Tuning a minibinder against TsaE

TsaE is a bacterial protein that helps make threonylcarbamoyladenosine, a modified nucleoside in tRNA, and this version comes from Pseudomonadota. The site combines a loop, an exposed strand edge and nearby helices bearing hydrophobic and acidic side chains.

The target sequence: MADSRDIALPNAAATRSLGARLGAQLATRDVVCIAGNLGAGKTTLARGAIEAWTGQAEEAPSPTFTLVQTYEGPRGELWHVDLYRLQRPEDAWELGLEEAFLEAACIIEWPERLEGQLPRDRLDVKLTAEGEGRRAELTAHGVWRAKLAAI

The starting binder, 85 residues long: MLRLRRYRQARQIYIYAERDGRWVPVFALLYYRDGRYLLQREGRAPQVFRPGDPVTFAGFPPDEQELLREAAAEAVAELEAEAAR

Modelled complex:
């Protein structure tokens, strides 16, 4: 089983499609961490996964100060966490992230704001610019080593 | 007087206030778990609470804080009614 993959994302539709493939593989207790600069496509990727989880089309954007959004799907609860505006790492735990890691699927944008306090079993996705599009570097940790091939 | 409008998306409720002819988001409220709720606002630490616990809106005038607390209580009641179905 490979621990990592590189995937070319020539446009936003490709980014959303990768998100949908990730969302199809998610289950309760899975964690996906999405890193990359502002504008790298993290939210587009996350929304693809959310739509695959809920079975419903994307809704209107939430206010920018929202750190947590929750979604219900046939497989249970999914947390979309955007830590861009997180002021202190301690505030993330007051959001209930440790409990969410145990009871829901989680998609986390700006995971570096947690300063390395991430679950050992997770998928890391790093989005970078590549020409006119993006590149996704997927790194599997723990149980994700067995799941990476299905993406 | 502060005019409020709410917008609901799934298990979240957003409260907007009218400022200078525009609707500006003030807080987001969602059901967290185990009878607890999460209130999020710009520039403030998030608040986890149970229905009936005090919720703070520091930074607003006292009359506006009362209106916002009422809006939060109404949002909690709405989310509880949905969860009971």

The binder starts with its sheet against the target's loop and strand from P63 to E72, reaching across to target L95, E99 and E103. All structures and binding changes here are computed, and none has been checked by measurement. Each design adds mutations to the best binder so far, called the working design.

The first design changes Q to A at position 9 and R to N at position 11, and is predicted to perform on par with the starting binder. Alanine gives up contacts with target E59 and A60, while asparagine trades salt bridges to target E72 and E77 for hydrogen bonds to T70. The gains may offset the losses, and neither mutation is kept.

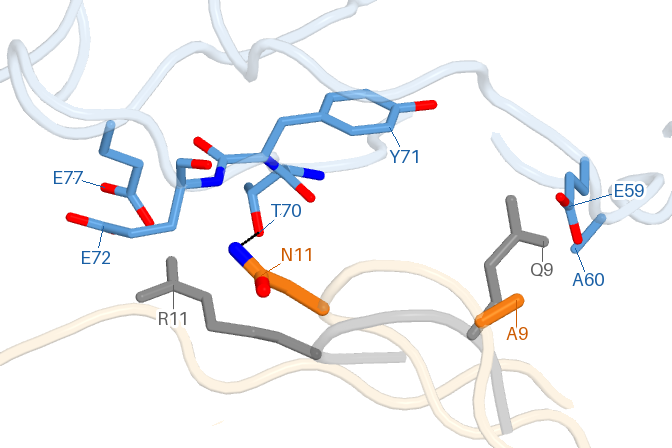
R to N at position 11 and Q to A at position 9 near target E59, A60, T70, E72 and E77, with old side chains gray, new ones orange and target residues blue. Only one of the repeated predictions is pictured each time, with dashes for its possible hydrogen bonds; only those that persist from model to model count as bonds in the text.

Changing L to E at position 38 and R to W at position 41 has the predicted consequence of preserved binding. Glutamate loses leucine's hydrophobic contacts with target V68 and L95, and tryptophan only grazes target F65 and R85. The binder also sits differently, which makes the tie hard to interpret. The starting design stays.

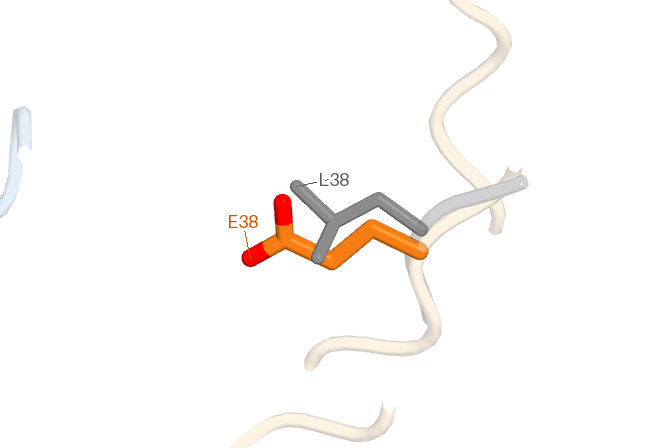
L to E at position 38, with the old binder laid onto the new pose.

The variant with Q to D at position 12 and R to K at position 36 shows poorer predicted binding. Binder Q12 had hydrogen bonded to the backbone of target T70, and R36 had paired with target E99. The variant cannot be placed reliably, so what replaces those contacts is unknown.

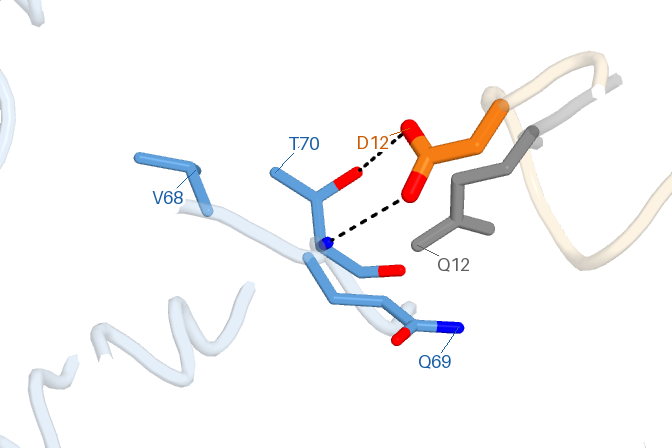
Q to D at position 12, beside target V68, Q69 and T70.

With R to K at position 11 and V to L at position 26, the binder is no different in predicted binding. Lysine keeps the salt bridge to target E72 but loses E77, and position 26 still only brushes target F65. Neither mutation is carried forward.

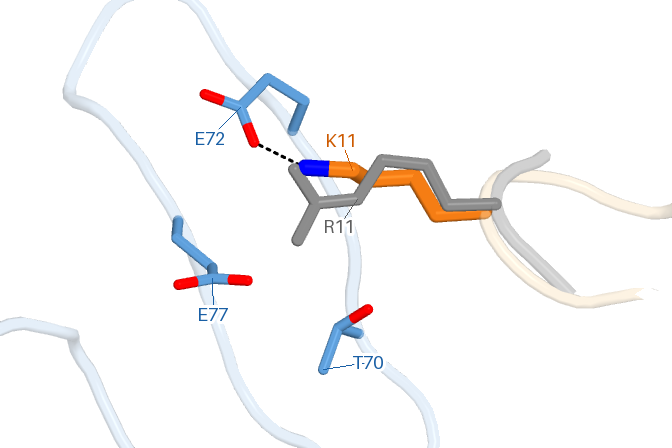
R to K at position 11, beside target T70, E72 and E77.

A design with Y to W at position 32 and Q to V at position 40 is predicted to perform far worse. The tyrosine had rested against target W79, L95 and G96 and hydrogen bonded to E99, while the glutamine had bonded to the backbone of target L67 and V68. Valine's side chain cannot make such bonds and tryptophan may be too bulky, but without a trustworthy pose these are guesses.

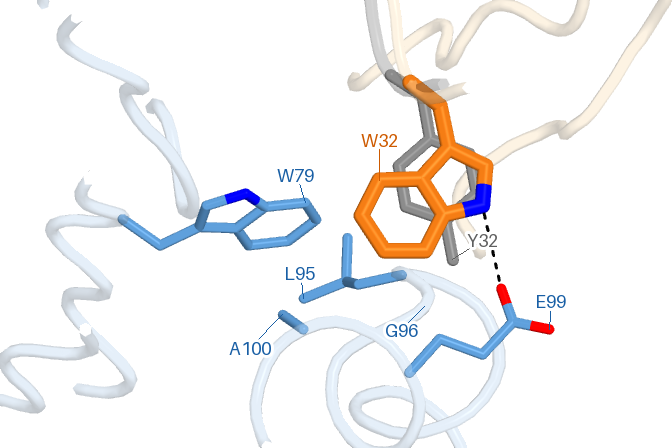
Y to W at position 32, near target W79, L95, G96 and E99.

Changing Y to L at position 32 and T to S at position 56 greatly strengthens predicted binding, and this becomes the working design. Leucine makes only light contact where tyrosine sat, and position 56 has no stable contact. Elsewhere, binder Q9, A10 and Q12 gain contacts with target Y71, T70 and V68 respectively, while binder R36 loses its salt bridge. A smaller hydrophobic residue at position 32 may let the binder settle against the target strand, though the mutations are not tested separately.

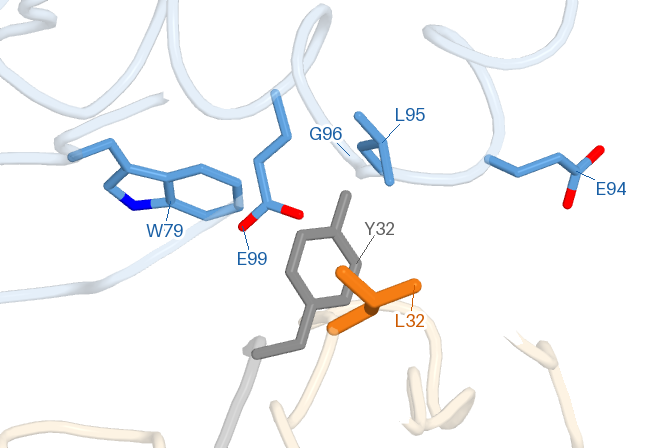
Y to L at position 32, near target W79, E94, L95, G96 and E99.

The variant with A to S at position 28 and V to T at position 48 shows better predicted binding, and both mutations are kept. Serine skims target F65 and T66 as alanine did, and threonine touches target E94 less than valine. The benefit may be indirect, since binder Q9 and Q12 gain hydrogen bonds to target T70, and binder P46 now meets target L67.

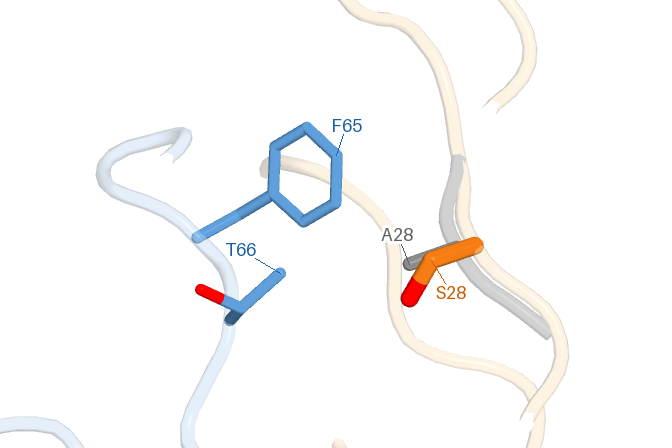
A to S at position 28, beside target F65 and T66.

With Q to R at position 9 and Q to F at position 12, the design is expected to be a far weaker binder. Arginine keeps a hydrogen bond to target T70 but leaves Y71. Phenylalanine lies along target V68, Q69 and T70 without glutamine's hydrogen bonds. An exposed strand edge offers polar backbone groups, and covering them with a nonpolar ring is probably costly.

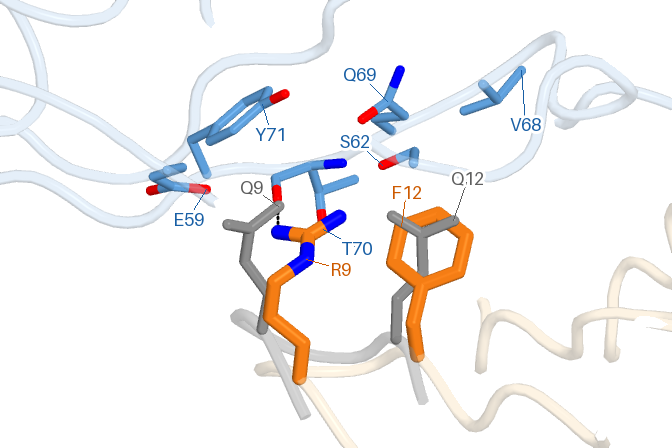
Q to F at position 12 and Q to R at position 9, near target V68, Q69, T70 and Y71.

The design with Y to R at position 31 and F to L at position 49 is predicted to perform better and becomes the working design. Neither position has a lasting target contact before or after. Binder T48 gains a hydrogen bond to the backbone of target E94, while binder Q9 loses one to the backbone of target T70. The sheet may adjust, but the contacts do not settle the cause.

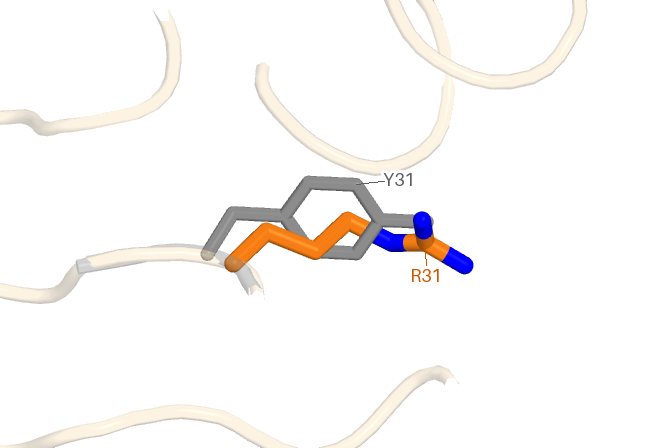
Y to R at position 31 of the binder.

Changing Q to M at position 9 and P to W at position 25 preserves predicted binding, and neither is kept. Methionine retains the contact with target Y71 and a bond to T70 made through the binder's own backbone. Tryptophan shifts position 25 from target P63 and F65 to T64, F65 and T66, with contacts both gained and lost elsewhere.

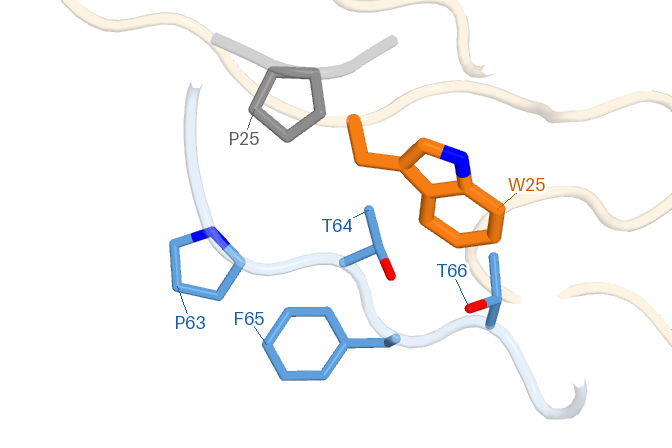
P to W at position 25, beside target P63, T64, F65 and T66.

The variant with L to A at position 32 and P to L at position 46 shows much poorer predicted binding. Alanine loses the light contacts around target W79 and L95, and the new leucine keeps target L95 but loses L67. Position 32 may now be too small, or the binder loop may miss proline's rigidity.

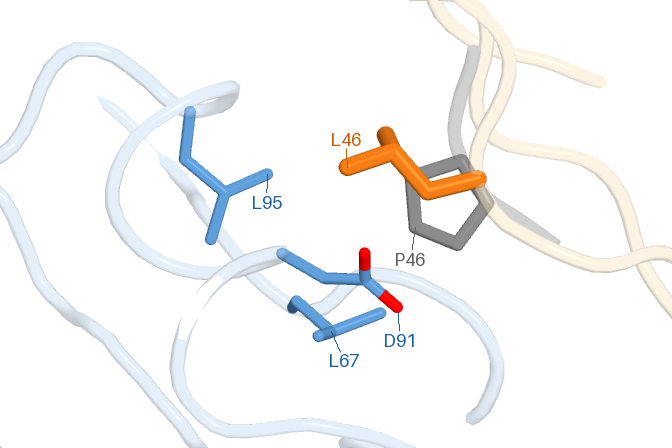
P to L at position 46, near target L67, D91 and L95.

With R to K at position 33 and P to F at position 46, predicted binding is no different, so the working design stays. Lysine keeps the salt bridge to target E103 but not to E99. Phenylalanine holds target L67 and L95 and adds D91 and E94, so proline is apparently not essential here.

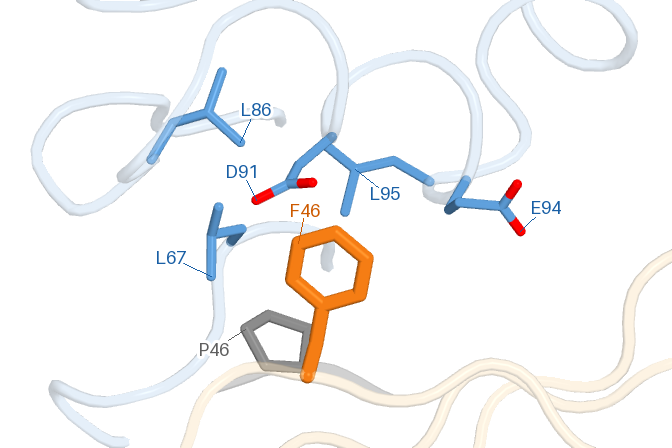
P to F at position 46, near target L67, D91, E94 and L95.

A design with F to M at position 27 and Q to A at position 40 is predicted to perform far worse. Position 27 grazes target F65 either way. Alanine still touches target F65 and T66 but loses glutamine's hydrogen bonds to the backbone of L67 and V68, the likelier source of the drop.

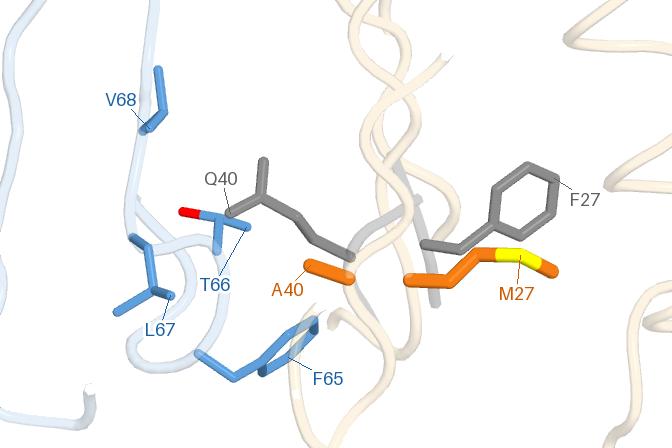
Q to A at position 40 and F to M at position 27, near target F65, T66, L67 and V68.

Changing R to Y at position 11 and E to D at position 42 sharply weakens predicted binding. Arginine's salt bridges, by now with target E77 and E99, give way to faint contact with T70 and E77. Aspartate still meets target F65. Losing a positive charge beside this acidic patch could matter, although asparagine was tolerated at position 11 in the starting binder.

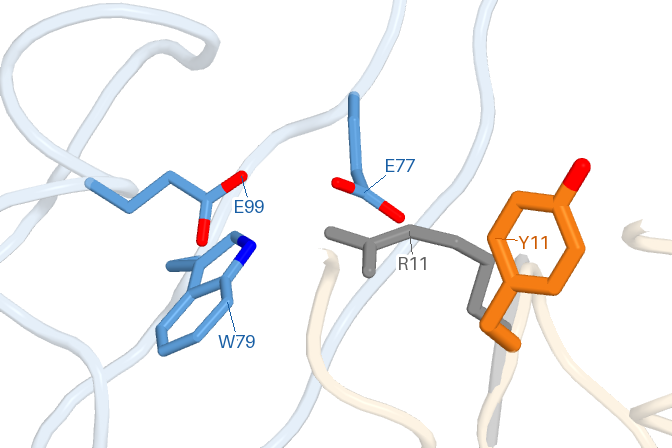
R to Y at position 11, near target E77, W79 and E99.

The variant with S to E at position 28 and E to A at position 42 shows poorer predicted binding. Glutamate presses more closely against target F65 and T66 and hydrogen bonds to T66, and alanine keeps the F65 contact. However, binder Q9, A10 and Y14 each lose a contact, suggesting that the local gain disturbs the wider fit.

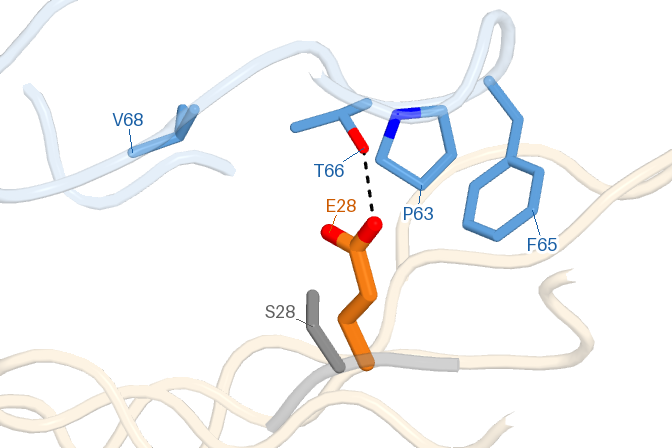
S to E at position 28, near target P63, F65, T66 and V68.

With L to H at position 32 and Q to I at position 40, the design is a far weaker binder in the prediction. Histidine makes glancing contacts much as leucine did. Isoleucine stays against target F65 and T66 but cannot hydrogen bond to L67 and V68, which again points to glutamine's amide.

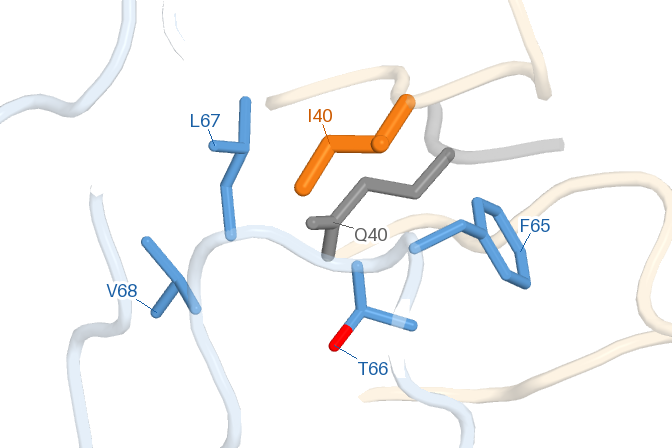
Q to I at position 40, beside target F65, T66, L67 and V68.

The design with R to P at position 41 and E to I at position 42 is predicted to perform far worse. Proline loses a slight contact with target F65, which isoleucine still touches as glutamate did. Proline lacks a backbone NH and may distort the strand carrying binder Q40, which also loses its F65 contact.

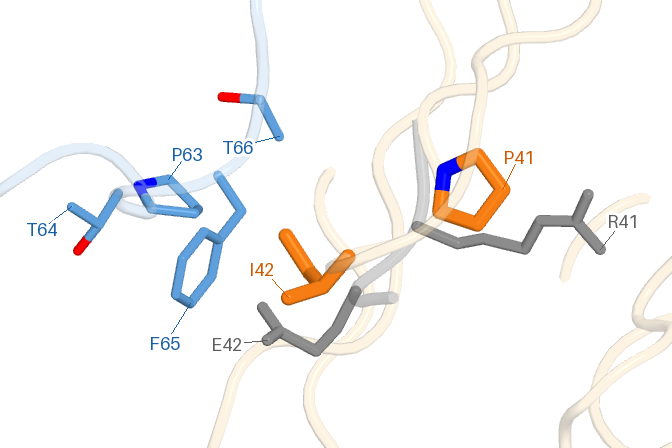
E to I at position 42 and R to P at position 41, near target P63, T64, F65 and T66.

Changing P to Y at position 25 and Q to F at position 40 weakens predicted binding. Tyrosine only skims the target loop, where proline had nestled against P63 and F65. Phenylalanine covers target T66, L67 and V68, but that packing seems not to make up for the lost hydrogen bonds.

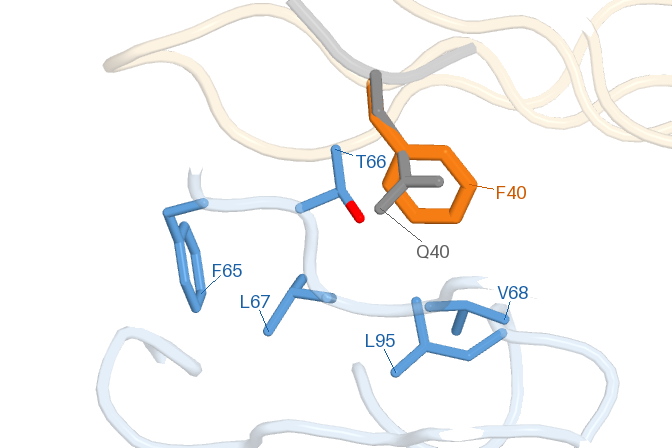
Q to F at position 40, near target F65, T66, L67, V68 and L95.

The variant with P to I at position 25 and T to Y at position 48 shows much poorer predicted binding. Isoleucine keeps target P63 and F65 and adds P61. Tyrosine bonds to the backbone of target E94 and L95 but loses threonine's bond to the E94 side chain, and binder Y14 leaves target P63. These exchanges do not readily explain so large a drop.

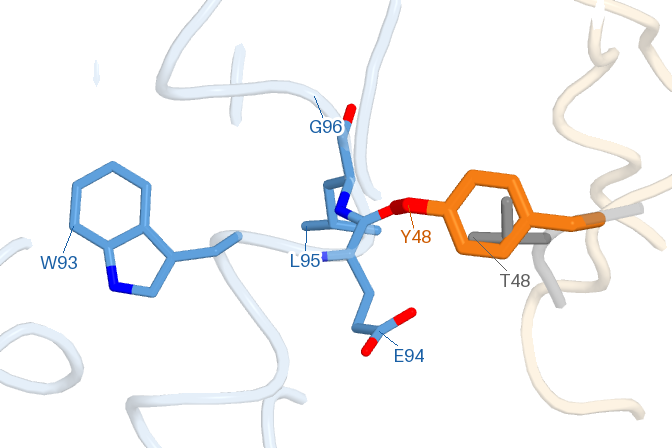
T to Y at position 48, near target W93, E94, L95 and G96.

The best design overall carries Y to L at position 32, T to S at position 56, A to S at position 28, V to T at position 48, Y to R at position 31 and F to L at position 49. It is predicted to bind far better than the start, with a confidently modelled interface.

Its sequence: MLRLRRYRQARQIYIYAERDGRWVPVFSLLRLRDGRYLLQREGRAPQTLRPGDPVSFAGFPPDEQELLREAAAEAVAELEAEAAR

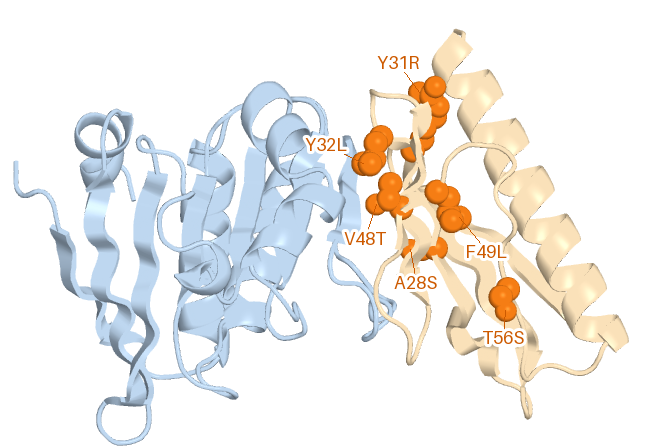
The final complex, with the target pale blue, the binder pale orange and side chains that differ from the start as orange spheres.

Because mutations come in pairs, lessons about single positions are inferences. The predictions most consistently favor glutamine at binder positions 12 and 40, hydrogen bonding to the target backbone at L67, V68 and T70. Around these, they favor hydrophobic contact: binder Y14 and P25 against the target's P63 loop, L30 against target W79, and L38 and P46 against target L95, though positions 25, 38 and 46 each tolerate a substitution. Positive side chains at binder positions 11 and 33 suit target E77, E99 and E103, and threonine at position 48 offers target E94 a small polar partner.

At binder position 32, the predictions favor leucine over the aromatic residues tried and over alanine. They argue against trading either key glutamine for hydrophobic packing, and against proline in the strand at position 41. They also suggest keeping binder E42 beside target F65, since every design that replaces it fares worse, although its contacts do not show why.